Fitting an antibody to a phage tail assembly protein

A binder for this site on a phage tail assembly protein faces a mixed surface. Aromatic and aliphatic side chains, mostly on helices, lie beside charged and polar ones. Covering the oily groups is generally favorable, but any charge buried along with them needs a partner to replace the water it loses.

The target sequence is: MNTVTLKKPIKRGDNEIKTVEIREPSTGELRGLDTFDILRMNINAHRTLVPRISQITANEFDQLTPKDLTSVQQEVVSFFTE

The starting binder, an antibody Fv, is: VH: QVQLVQSGAEVKKPGASVKVSCKASGYTFTKYIMNWVRQAPGQGLEWMGDIAPVLDLTQYDKKFQGRVTMTRDTSISTAYMELSRLRSDDTAVYYCARELIADPIYQGFDVWGQGTTVTVSS VL: DIQMTQSPSFLSASVGDRVTITCRASQGIYNGLAWYQQKPEKAPKRLIYAASILASGVPSRFSGSGSGTEFTLTISSLQPEDFATYYCQQVFISRFTFGQGTKLEIK

All structures and outcomes described here are computed predictions, and none has been checked by experiment. Numbering runs sequentially along each chain and follows no antibody convention. Binder residues are labelled heavy or light, and the rest belong to the target.

At the start, the second heavy-chain loop, CDR-H2, gathers around target F36 and reaches F80 and T81. Heavy D50 and heavy E99 form salt bridges with target R40. CDR-H3 lies against target L39, M41 and V77, while CDR-L3 hydrogen-bonds to D37, R40 and N42. Each variant is made from, and compared with, the best design so far, called the working design.

The first change is heavy I51→M in CDR-H2, where isoleucine only grazes target F36. Predicted binding is about the same, and the change is not kept. Methionine grazes F36 too, which suggests that this side chain contributes little to the interface.

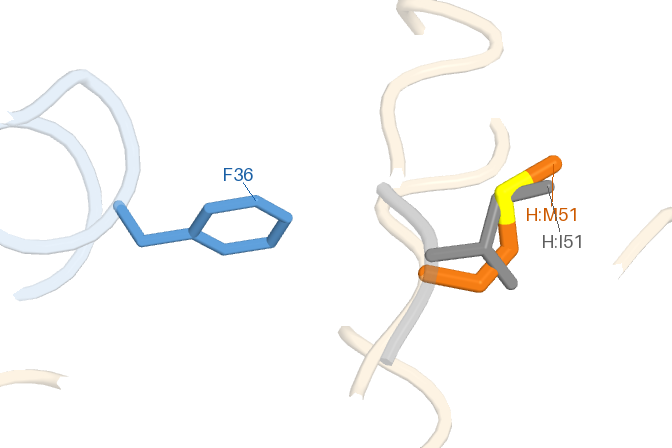
Heavy I51→M beside target F36, with the old side chain in gray, the new one in orange and the target in blue. These views use one predicted model apiece and draw its polar contacts as dashes; some don't hold up in repeat predictions, and the text doesn't count them.

Next door, heavy A52→V enlarges an alanine that rests against target F36. The modelled interface deteriorates. Valine touches both F36 and L39, but heavy I33 loses its contact with F36. The branched side chain probably disturbs the fit around the ring, so gaining one contact can cost another.

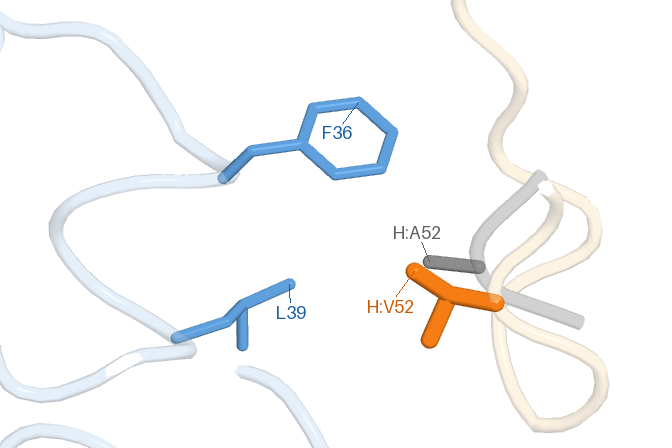
Heavy A52→V with target F36 and L39.

Heavy L55→F, also in CDR-H2, replaces a leucine nestled against target L39 and F80. This variant is a far poorer predicted binder. It cannot be placed reliably on the target, so its contacts are unknown. Both residues are hydrophobic, which points to the size or shape of the ring as the difficulty.

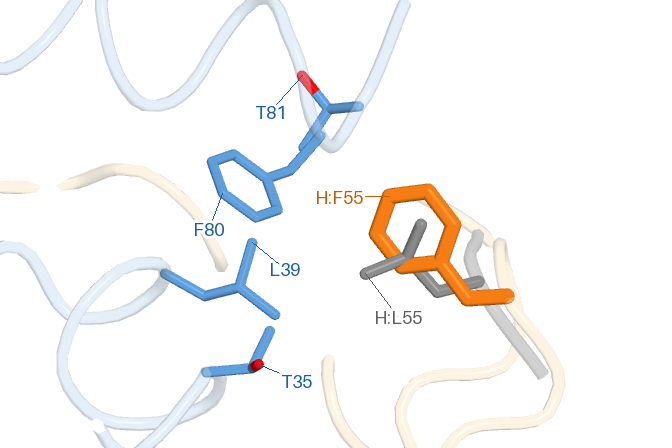
Heavy L55→F among target T35, L39, F80 and T81.

In CDR-H3, heavy D103→E lengthens an acidic residue that brushes target L39, R40 and M41. The variant scores about level with the working design, which stays as it is. Glutamate skims R40 and M41, and the backbone of heavy A102 gains a hydrogen bond to target Q74, apparently with little net benefit.

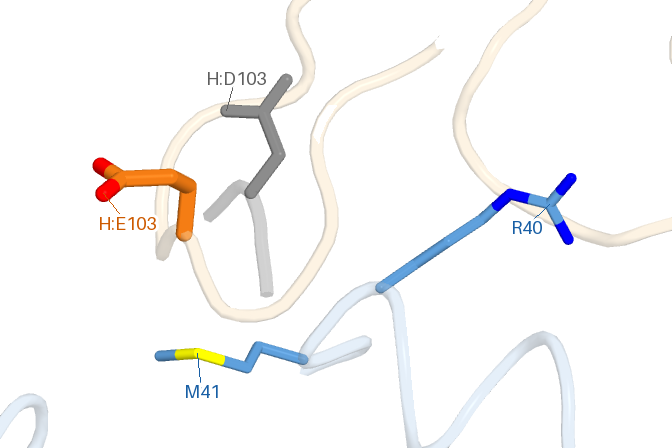
Heavy D103→E near target R40 and M41.

Light S94→K alters a CDR-L3 serine that hydrogen-bonds to target D37 and R40, with a further bond from its backbone to D37. Predicted binding is weaker, and no dependable arrangement of the complex emerges. Lysine might seem a natural partner for aspartate, but it may be too long for this space, and it brings positive charge near R40.

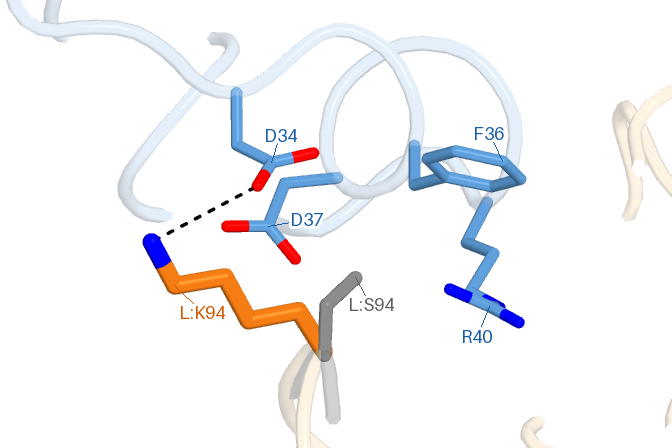
Light S94→K with target D34, F36, D37 and R40.

Heavy A102→T changes a CDR-H3 alanine that lies against target M41 and V77 and shares a backbone-to-backbone hydrogen bond with L39. The change is expected to reduce affinity. The new geometry is uncertain, but where two backbones approach this closely there is plausibly little room for a branched side chain.

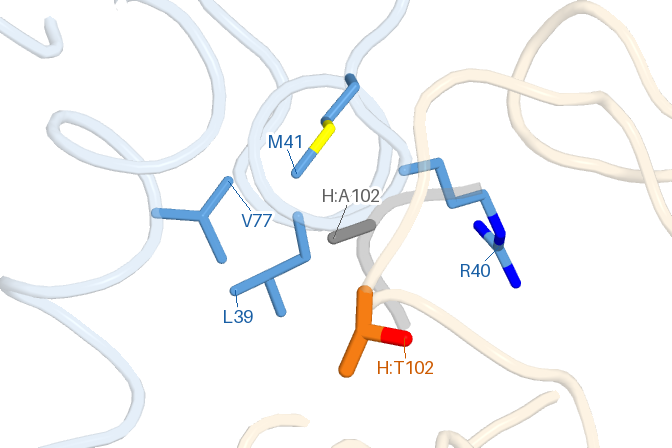
Heavy A102→T among target L39, R40, M41 and V77.

Light S94→R puts arginine in place of the serine bonded to target D37 and R40. The result scores below the working design and has no trustworthy placement. As with lysine, a long cation seems a poor substitute for a short hydroxyl group, even with acidic residues nearby.

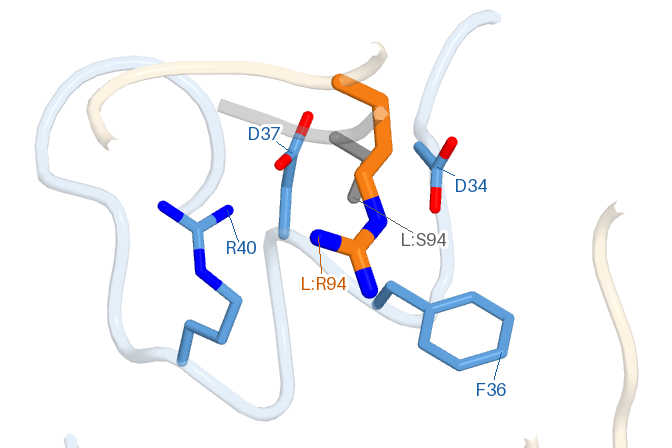
Light S94→R with target D34, F36, D37 and R40.

Heavy T58→V exchanges a hydroxyl for a methyl group on a CDR-H2 residue in glancing contact with target F36. Expected affinity hardly moves, and threonine stays. Valine is just as peripheral, so polarity here seems to matter little.

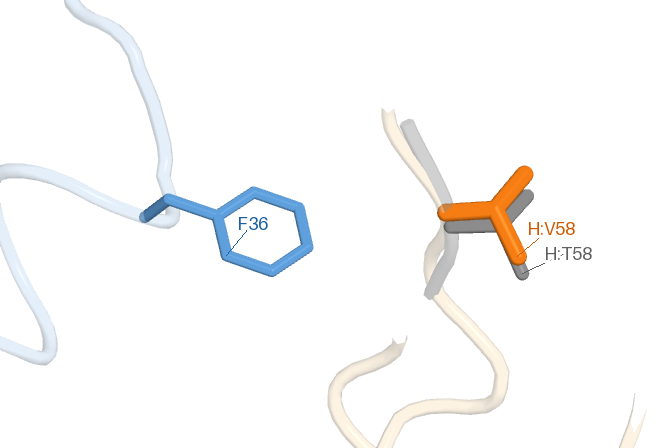
Heavy T58→V near target F36.

Heavy I101→N places an amide where a CDR-H3 isoleucine presses against target L39. Predicted binding is much weaker, and the bound arrangement is unresolved. Since the two side chains are roughly similar in size, the likely cause is polarity: asparagine gives up water to approach a leucine side chain that offers no hydrogen bond in return.

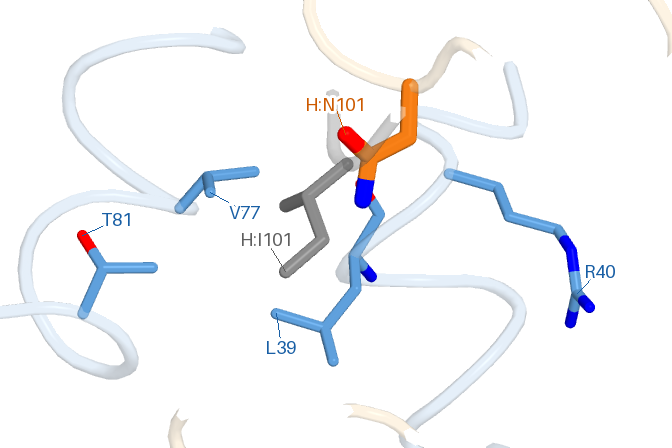
Heavy I101→N among target L39, R40, V77 and T81.

Heavy F109→L trims a residue near the end of CDR-H3 that has no lasting contact with the target. The modelled interface improves, and this variant becomes the working design. Leucine also stays off the target. Elsewhere, heavy P104 now meets target T70 and light S94 gains a hydrogen bond to D34, while heavy L55 loses contact with L39. The effect is presumably indirect, perhaps through repacking at the base of the loop.

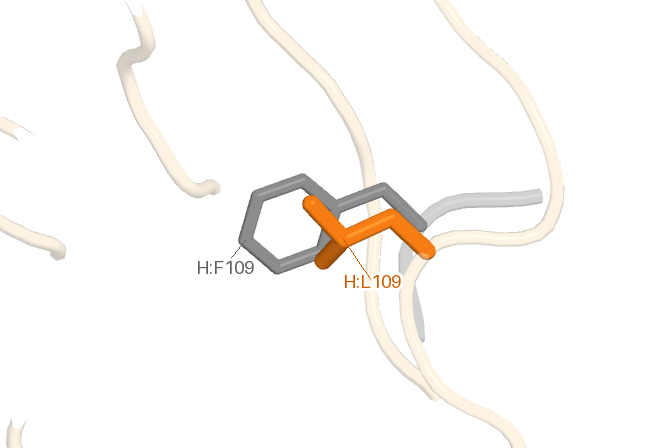
Heavy F109→L, with no target residue close enough to be drawn.

Heavy Y106→F removes the hydroxyl from a CDR-H3 tyrosine that lightly touches target M41, N42 and I43. The variant is a poorer predicted binder, so tyrosine remains. Phenylalanine makes no persistent contact, and light F92 loses a contact with target I43. The hydroxyl may help hold this edge of the interface together.

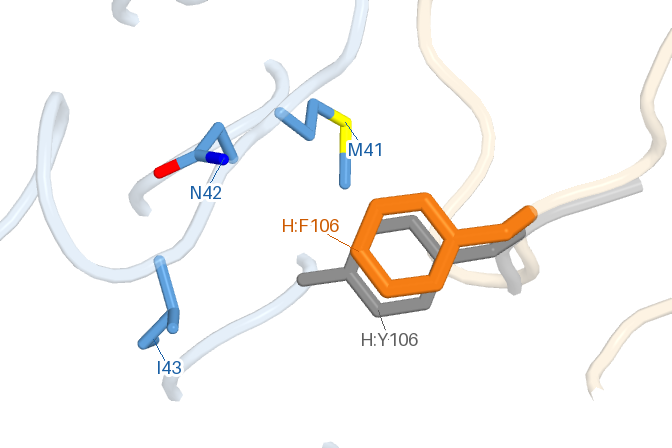
Heavy Y106→F with target M41, N42 and I43.

Heavy D103→S shortens and neutralizes the aspartate, which in the working design just brushes target R40 and M41. The change is expected to enhance affinity and is carried forward. Serine brushes the same residues, so contacts do not explain the gain. One possibility is that aspartate and glutamate both pay to bring a charge near the interface without forming a steady salt bridge.

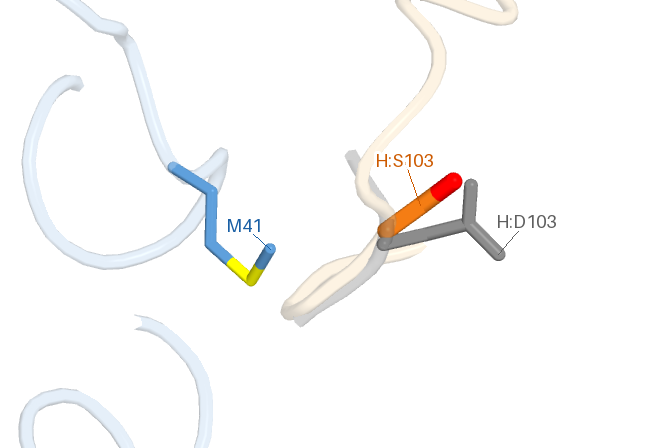
Heavy D103→S beside target M41.

Heavy S103→F then puts a large ring at that position, on the fringe of target R40 and M41. Predicted binding weakens, and serine is retained. The ring makes only the same faint contacts. Being uncharged is apparently not enough, and small size or polarity may also count.

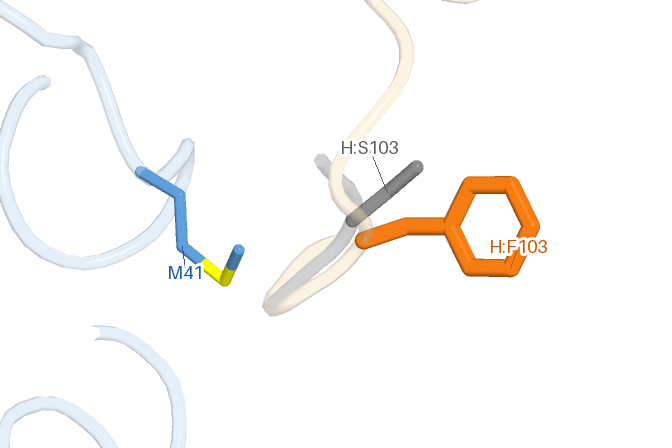
Heavy S103→F beside target M41.

Light S94→F replaces a serine that by now hydrogen-bonds to target D34, D37 and R40. The modelled interface deteriorates sharply, and the change is dropped. Phenylalanine finds no stable contact. Heavy Y106 also loses a hydrogen bond to the backbone of target I43, and light F92 no longer rests against N42. Together with lysine and arginine, this suggests that the polar cluster accommodates bulk poorly, whether charged or neutral.

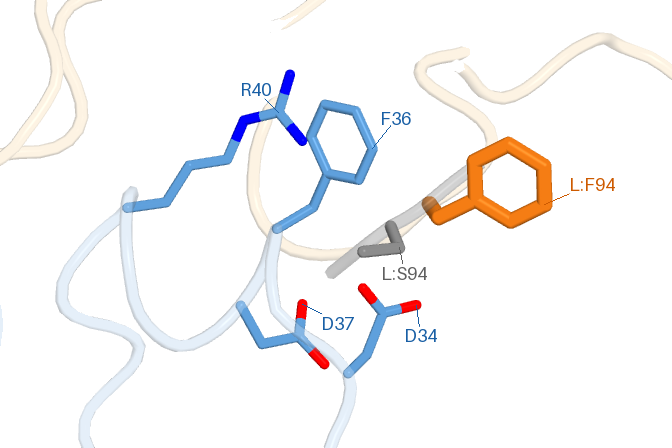
Light S94→F with target D34, F36, D37 and R40.

Heavy E99→D takes one methylene from the CDR-H3 glutamate that both lies against target R40 and forms a salt bridge with it. Predicted binding is stronger, and the change is kept. Aspartate preserves the salt bridge without the packing. Heavy L55 regains target L39, while light S94 loses its hydrogen bond to R40. The shorter acid may hold the arginine in a position that lets neighboring groups fit better.

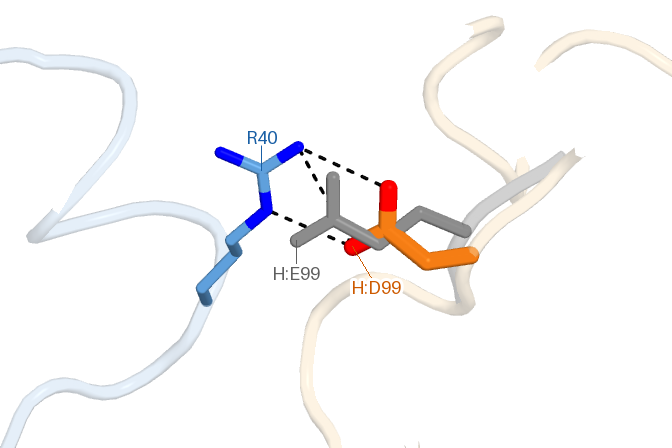
Heavy E99→D with target R40.

The best design overall combines heavy F109→L, heavy D103→S and heavy E99→D, and it is a far better predicted binder than the starting antibody. Its sequence is: VH: QVQLVQSGAEVKKPGASVKVSCKASGYTFTKYIMNWVRQAPGQGLEWMGDIAPVLDLTQYDKKFQGRVTMTRDTSISTAYMELSRLRSDDTAVYYCARDLIASPIYQGLDVWGQGTTVTVSS VL: DIQMTQSPSFLSASVGDRVTITCRASQGIYNGLAWYQQKPEKAPKRLIYAASILASGVPSRFSGSGSGTEFTLTISSLQPEDFATYYCQQVFISRFTFGQGTKLEIK

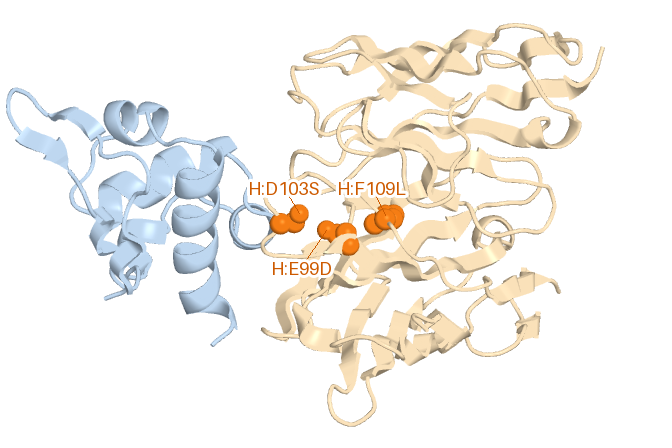
The final complex, with the target in pale blue, the binder in pale orange and the side chains that differ from the start as orange spheres.

For the hydrophobic part of this target, the predictions favor closely fitted aliphatic side chains: alanine at heavy 52 against F36, leucine at heavy 55 against L39 and F80, and isoleucine at heavy 101 against L39. Alanine at heavy 102 touches target V77 while its backbone bonds to L39 and Q74. Heavy I33, heavy L57 and heavy Q59 add to the cover over F36, though no variant probes them.

For the polar part, they favor aspartate at heavy 99, which joins the unvaried heavy D50 in pairing with target R40. Serine at light 94 suits target D34 and D37, and tyrosine at heavy 106 reaches the backbone of I43. Away from the main contacts, serine is preferred at heavy 103 and leucine at heavy 109, so residues that scarcely meet the target also deserve attention.

The predictions disfavor branching at heavy 52 or 102, an aromatic ring at heavy 55 or 103, a polar amide at heavy 101, loss of the hydroxyl at heavy 106, and large side chains at light 94. No enlargement tried here improves predicted binding, and every retained change makes a CDR-H3 side chain smaller while leaving the salt bridges to target R40 in place.